# Tuning a nanobody against a purine NTP pyrophosphatase

Target, a non-canonical purine NTP pyrophosphatase from Eubacteriales: MNKTITFVTTNQGKIASAQQYLKSTIVHALSAELIEPRTDSVREIAKEKVLQAYALVKEPCIALDAGFFVDELRGFPRAYVNPMLETIGIEGMIKLMVGVSNRKCHFLSCLAYYDGAEVSFFESVSPGTLSESIRGKDKASKWSDLWYIFIPEGYDKTLAEFTAEEHEFYSDDYNRKEPFCFKKFADWFEGD

Starting nanobody (VHH): QVQLQESGGGLVQAGGSLRLSCAASERIFSAYEVGWFRQAPGREREFLAQINPDGSSTYYAESVKDRTTISRDNAKNTVYLEMNNLNADDTGIYFCAARAVFEDHPPFSWGYWGQGTQVTVSS

Here is the predicted structure of the unmutated complex.
């Protein structure tokens, strides 16, 4: 018997992610705008989004939020990635980091689940460093401007500098070391 | 679940062209990045080309970029691969694959694969 879950989001990539990891679950995608709280906490935003989603449909729901954290900047932009990209951009980020030796950063994704009882959280972290400059050739595999300045931990190139083969290797290696939050949720929810 | 089906393989003369299709039934397919790969007997799987969800960006392996085109028609849930000037080294099983794309996250693994379609290049 297939379980059912509702994902209230306008983001098609998030819906695709859910489908990729949830093998035996029926995902009802519902496009609605949710009010995000005035906080830079990825976890708090995911929590408030899933509670709003549940209030709308009154069935088990998930919500996802993500952020990017630069250690030297006390975590900036945190949850405010899109505002940062839309204002100062990756050019501005590189300028802020000129001459800075501690270039540690990470992506954080947080999935919140709520079935009316308690909110459960599933998080994943992708660590790395900021490059000294914007590096990468073209937009062939681009799906985030951050690719041009993010060097995954254990590598010496930005994501935008990777060949297709290097991307595949990184993806397999990453999933082995730190499963994405949807995989963590799927394993828990689907029970194997 | 996205199910992928390749078609258009078969026997092709050297110097000729191939035109492959990768179809899915699910409308969510348009939210996926799609790649084409091939595998000759006894060799590792080789990346050929990929296309982003809305079709605005493509990427080609250096070895085939001058004779290869990837495209998509999201209304038909189909991605196409065209390759010209075929030679014997192009013989193999051709696969399409799809993966989710999510901003602010490193690339996902290719999560869905087709069964593959055989292409045989004869002289």
């Amino acid at each position: 018997m297939n379980k059912t879950i509702t994902f209230v989001t306008t983001n098609q990539g998030k819906i695709a992610s859910a489908q990729q990891y949830l093998k035996s679950t029926i995902v009802h995608a519902l496009s609605a705008e949710l009010i995000e709280p005035r906080t830079d906490s990825v976890r708090e935003i995911a929590k408030e989004k899933v509670l709003q989603a549940y209030a709308l449909v009154k069935e088990p729901c998930i919500a996802l939020d993500a952020g990017f954290f630069v250690d030297e900047l006390r975590g900036f932009p945190r949850a405010y990635v899109n505002p940062m990209l839309e204002t100062i951009g990756i050019e501005g980020m590189i300028k802020l980091m000129v001459g800075v030796s501690n270039r540690k950063c990470h992506f954080l994704s947080c999935l919140a689940y709520y079935d009316g009882a308690e909110v459960s959280f599933f998080e994943s972290v992708s660590p790395g460093t900021l490059s000294e400059s914007i590096r990468g050739k073209d937009k062939a595999s681009k799906w985030s401007d951050l690719w041009y300045i993010f060097i995954p931990e254990g590598y010496d190139k930005t994501l935008a500098e990777f060949t297709a083969e290097e991307h595949e290797f990184y993806s397999d290696d990453y999933n082995r070391k730190e499963p994405f939050c949807f995989k963590k949720f799927a394993d828990w929810f689907e029970g194997d | 679940q996205v199910q992928l089906q390749e078609s258009g393989g078969g026997l092709v003369q050297a110097g000729g062209s191939l035109r492959l299709s990768c179809a899915a039934s699910e409308r969510i397919f348009s939210a996926y990045e799609v790649g084409w790969f091939r595998q000759a007997p006894g060799r590792e799987r080789e990346f050929l080309a990929q296309i982003n969800p809305d079709g605005s960006s493509t990427y080609y392996a250096e070895s085939v970029k001058d004779r290869t085109t990837i495209s998509r028609d999201n209304a038909k849930n189909t991605v196409y691969l065209e390759m010209n000037n075929l030679n014997a080294d192009d013989t193999g099983i051709y696969f399409c694959a799809a993966r989710a794309v999510f901003e602010d996250h490193p690339p996902f693994s290719w999560g869905y694969w087709g069964q593959g379609t055989q292409v045989t290049v004869s002289s």

In the starting complex, CDR3 lies between two helical stretches of the target, G13 to Y21 and H167 to N175, and reaches target W143 and F180. CDR1 rests beside target Q12 and A16, and CDR2 near target K139 and A164. Numbering is sequential along each chain and follows no antibody scheme. All structures and binding effects here are computed, not measured.

## 1. Y32S, E33Y, H105I

With Y32S, E33Y and H105I, predicted binding is weaker than for the starting design, which remains the incumbent (the best so far). Originally, binder Y32 lies against target A16 and hydrogen bonds to its backbone, while binder H105 meets target F180. The variant cannot be placed reliably, so the cause stays open.

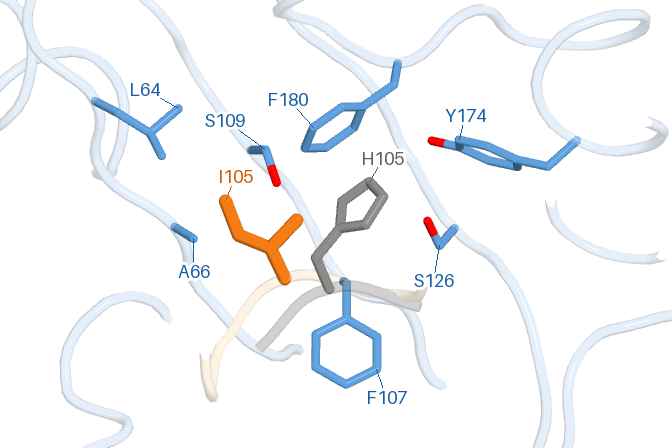
H105I near target F107 and F180, with the old side chain gray, the new one orange and target residues blue. Here and below, any dashes link polar atoms that lie close in one sampled model; the text goes by what most predictions agree on, which may be fewer bonds.

## 2. S57Q

S57Q leaves predicted affinity essentially unchanged. The CDR2 serine hydrogen bonds to the backbone of target K139, whereas glutamine only brushes target A140 and S141. That bond apparently contributes little, and the incumbent stays.

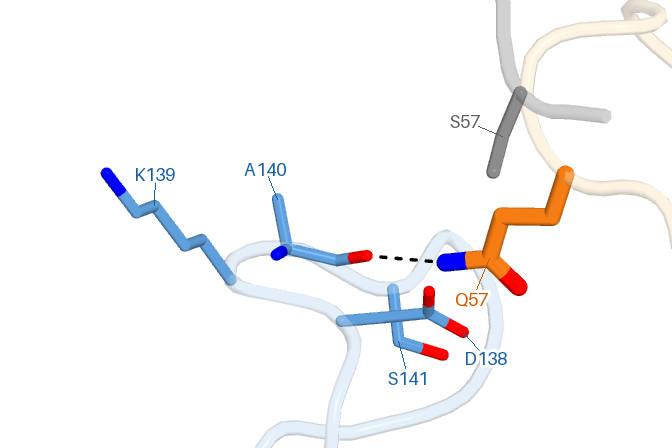
S57Q beside target K139, A140 and S141.

## 3. P107V

P107V is expected to enhance affinity and is carried forward. This CDR3 proline contacts target W143, W147, H167 and Y170; valine instead settles against target Y170, S171 and Y174. Binder D104 also gains a salt bridge to target K14. Removing proline's backbone constraint may let the loop seat better.

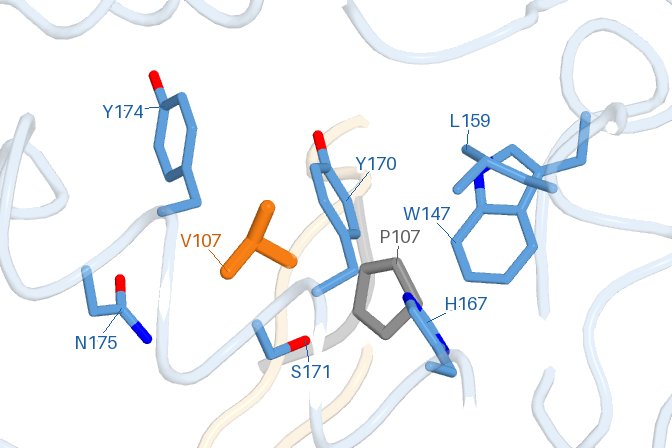
P107V among target W147, Y170, S171 and Y174.

## 4. E33D, F108T, G111D

Combining E33D, F108T and G111D makes predicted binding much weaker. In the incumbent, binder E33 hydrogen bonds to target S141, and binder F108 leans on target W147 and H167. Both side chains shrink, and a charge appears near target Q20, but without a dependable placement these effects cannot be traced.

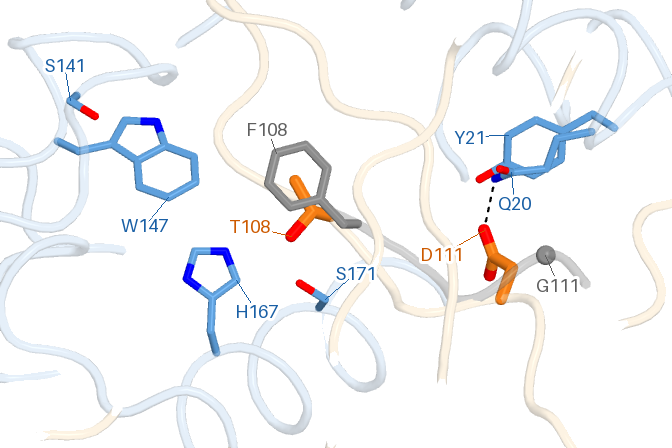
F108T and G111D with target Q20, W147 and H167.

## 5. R99N

Predicted affinity decreases with R99N. The CDR3 arginine forms a salt bridge with target E168, while the shorter, neutral asparagine merely grazes target Q20. Binder W110 loses its hydrogen bond to that glutamate too, and binder D104 its salt bridge, suggesting that arginine also helps position the loop.

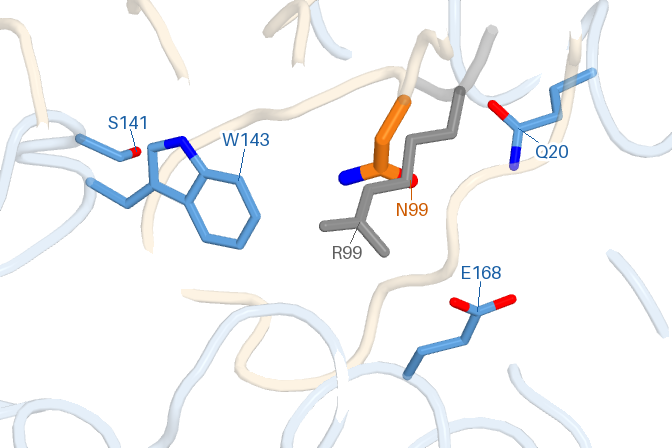
R99N near target Q20 and E168.

## 6. E33D, S57G, P106E

After E33D, S57G and P106E, the modelled interface deteriorates sharply. The replaced residues touch target S141, target A140, and target F107 and S126, respectively. Burying a charge where proline sits could be costly, but no trustworthy complex emerges to separate the edits.

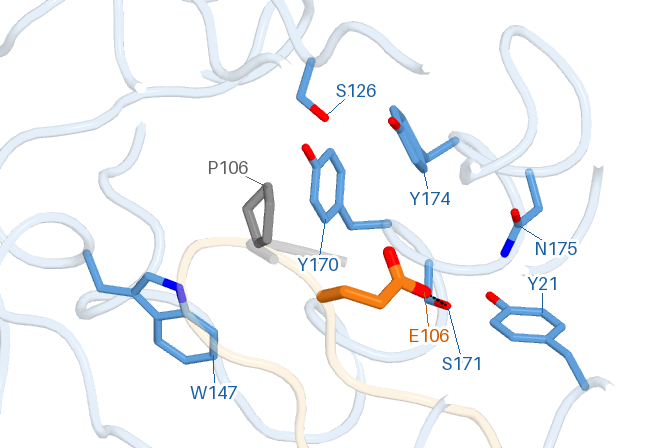
P106E with target S126, Y170 and Y174.

## 7. F102S, D104M, H105V

Together, F102S, D104M and H105V are expected to reduce affinity. Serine gives up the ring's packing against target G13, K14, S17, L64 and F180. Methionine keeps contact with target A66 but cannot form the salt bridge to target K14, while valine still meets target F180. Either loss could matter.

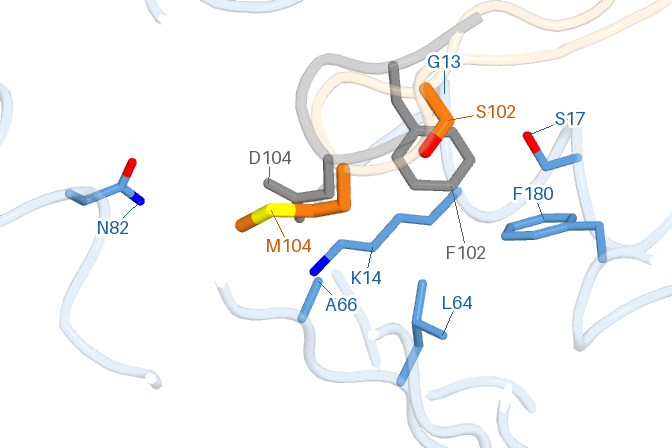
D104M and F102S near target K14, S17 and A66.

## 8. Y59S, R99P, F102W

Predicted binding is far weaker with Y59S, R99P and F102W. Tryptophan keeps phenylalanine's contacts and adds target F182, but serine lets go of target T163 and A164, and proline of target E168. The nanobody shifts. The lost anchors are plausible causes, though neither is isolated here.

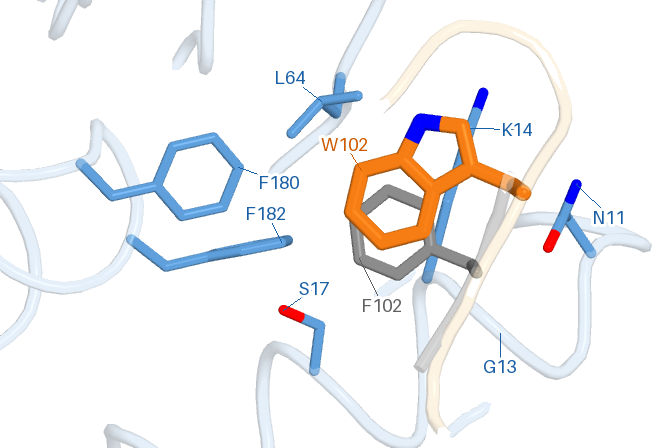
F102W among target K14, L64, F180 and F182.

## 9. S109P

S109P improves the modelled interface and joins P107V in the incumbent. Proline keeps the backbone hydrogen bond to target Q20 and drops serine's bond to target N175. The contacts do not explain the gain; stiffening CDR3 is one possibility.

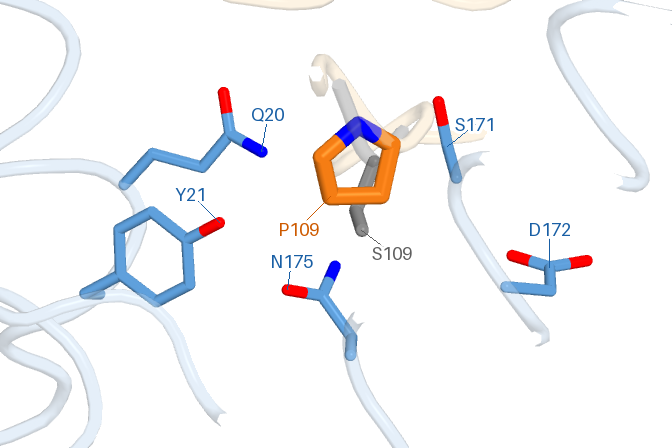
Binder edit S109P near target Q20 and N175.

## 10. G111A

With G111A, predicted affinity holds about level, so the edit is not kept. The added methyl group rests on target Q20, which glycine hardly reaches. Hydrogen bonds from binder P109 to target Q20 and binder Q1 to target K23 disappear, perhaps cancelling the benefit.

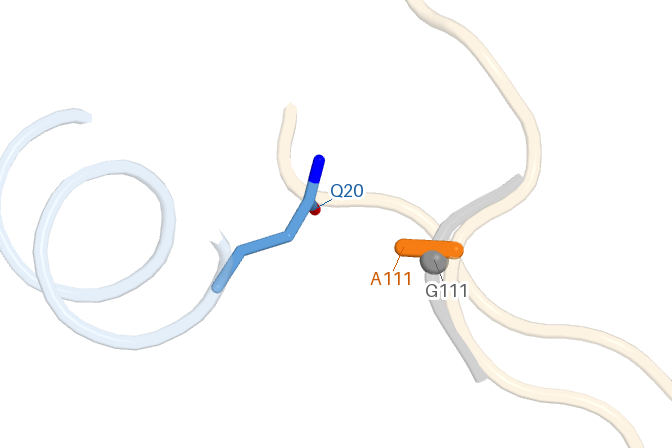
G111A beside target Q20.

## 11. F102Y, D104E, P109N

F102Y, D104E and P109N make little difference to predicted binding, and the incumbent stays. Tyrosine reproduces phenylalanine's contacts. Glutamate makes a salt bridge to target K14, which binder D104 currently lacks, and asparagine hydrogen bonds to target D172 and N175. Extra polar contacts need not pay, possibly because they replace bonds to water.

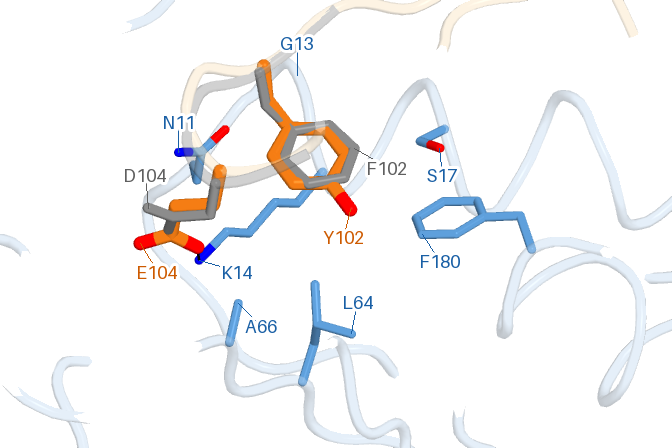
F102Y and D104E with target K14, A66 and F180.

## 12. F102D, H105F, G111A

Predicted affinity increases with F102D, H105F and G111A, and all three enter the incumbent. Aspartate trades broad aromatic packing for a salt bridge to target K14 and a hydrogen bond to target S17. Binder F105 extends histidine's contact with target F180 to target S109, C181 and F182, a largely nonpolar patch. Alanine meets target Q20.

The nanobody shifts, and binder Y59 gains a hydrogen bond to target E165. Since G111A alone is neutral, the gain probably involves the other edits.

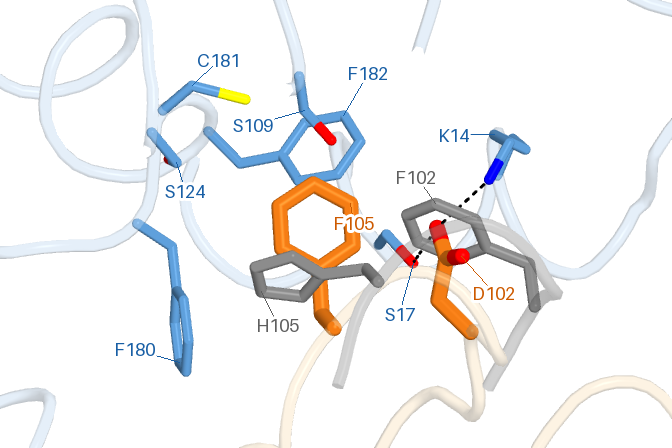
F102D and H105F with target K14, S17, F180 and F182.

## 13. D102A

D102A is expected to reduce affinity greatly. Alanine loses the bonds to target K14 and S17, the nanobody moves, and binder R99 separates from target E168. A methyl group offers neither aspartate's charge nor the earlier ring's packing, which likely explains the cost.

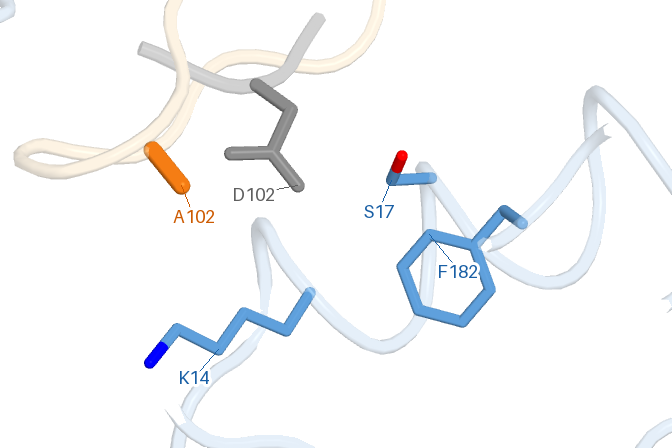
D102A near target K14 and S17.

## 14. Y32L

The modelled interface deteriorates markedly with Y32L. The CDR1 tyrosine lies against target A16, which leucine scarcely reaches, and CDR3 loses some packing on target S171 and E168. The flat ring may brace the binder against this helix better than a branched chain can.

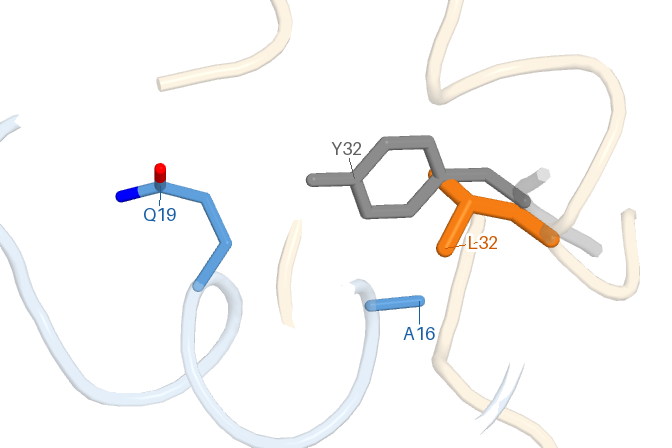
Y32L beside target A16 and Q19.

## 15. N52F, S56D, R99Y

For N52F, S56D and R99Y, predicted affinity decreases steeply. Binder N52 and S56 have little target contact to lose, whereas binder R99 pairs with target E168. The variant's placement is uncertain, but a cost from removing that charge would agree with R99N.

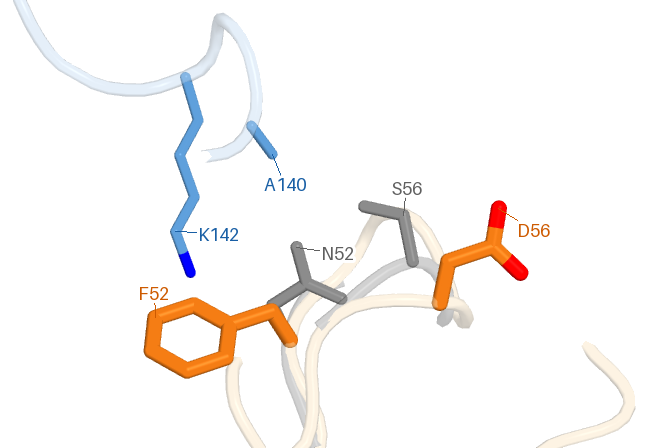
N52F and S56D near target A140 and K142, with the variant overlaid on the incumbent's pose.

## 16. A100G

A100G makes predicted binding much weaker. Glycine retains the backbone hydrogen bond to target Q20 but loses alanine's packing on target A16 and S17. The nanobody shifts, breaking the salt bridge between binder D102 and target K14. Lost packing and added flexibility may both unsettle CDR3.

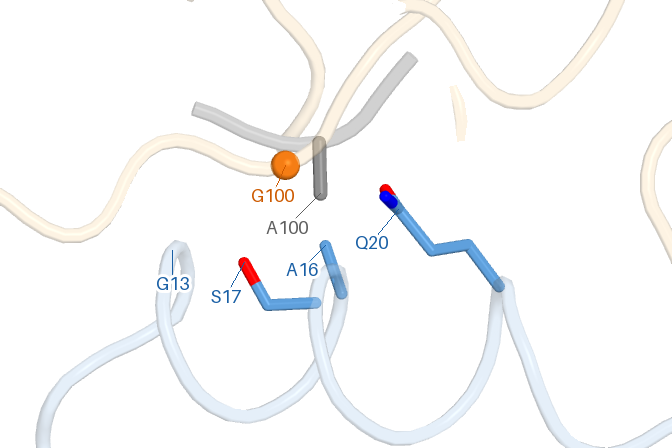
A100G against target A16, S17 and Q20.

## 17. Q50Y

Q50Y brings a large decrease in predicted affinity. Both side chains only skim target A164 and E168, so direct contacts explain little. Binder framework residue F47 gains target contacts while binder Y59 loses its hydrogen bond to target E165, hinting that bulk here disturbs neighbouring residues.

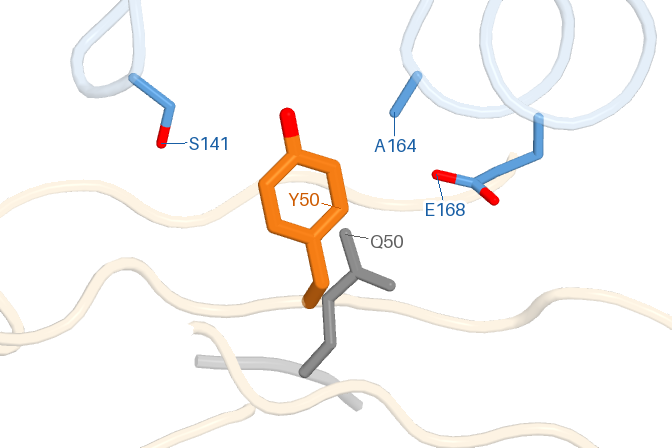
Q50Y near target A164 and E168.

## 18. N52W, Y59N, F105Y

With N52W, Y59N and F105Y, the modelled interface deteriorates substantially. Tryptophan finds new contacts at target K142 and W143, but asparagine loses tyrosine's hold on target A164 and E165. Binder Y105 touches target A66 instead of C181 and F182, perhaps because its hydroxyl suits that patch poorly. The individual costs are unresolved.

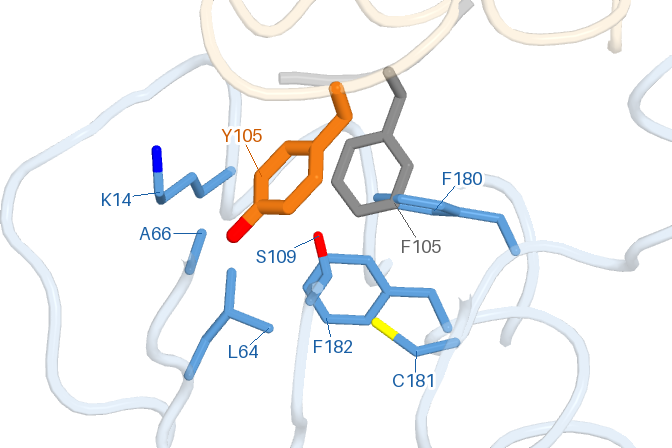
F105Y among target A66, F180, C181 and F182.

## The best design and what the target favors

Variant 12 is the overall best, carrying F102D, H105F, P107V, S109P and G111A. Its predicted binding is far stronger than the starting design's, and its interface is modelled with confidence.

Final nanobody: QVQLQESGGGLVQAGGSLRLSCAASERIFSAYEVGWFRQAPGREREFLAQINPDGSSTYYAESVKDRTTISRDNAKNTVYLEMNNLNADDTGIYFCAARAVDEDFPVFPWAYWGQGTQVTVSS

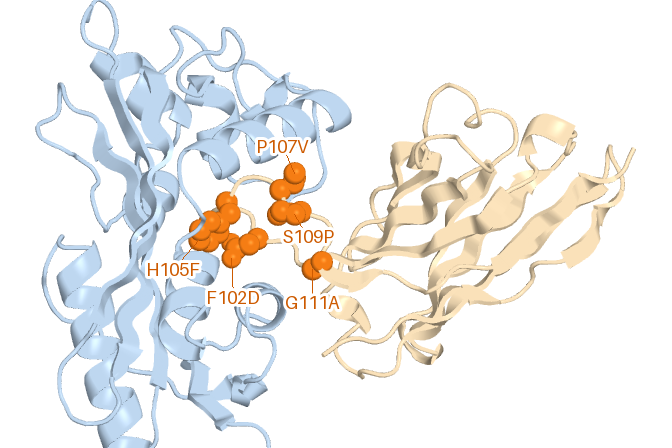
The final complex, with the target pale blue, the binder pale orange and side chains changed from the start as orange spheres.

The predictions favor a CDR3 that combines complementary charges with nonpolar packing. Acidic binder D102 and D104 pair with target K14, and basic binder R99 with target E168. Binder F105 and F108 cover target F180 and F182, while binder P106 lies against target Y170 and Y174. Proline's value depends on position: the models prefer valine to it at binder 107, but prefer it to serine at binder 109.

Around this core, they favor binder A100's methyl group and Y32's ring against target A16, with binder Y59 reaching target A164 and E165. Single edits argue against trimming binder 100 or 102, swapping R99 for asparagine, replacing Y32 with leucine, or enlarging Q50 to tyrosine. The preferences at binder 59, 104, 105, 106 and 108 are less certain, because those positions change only alongside others.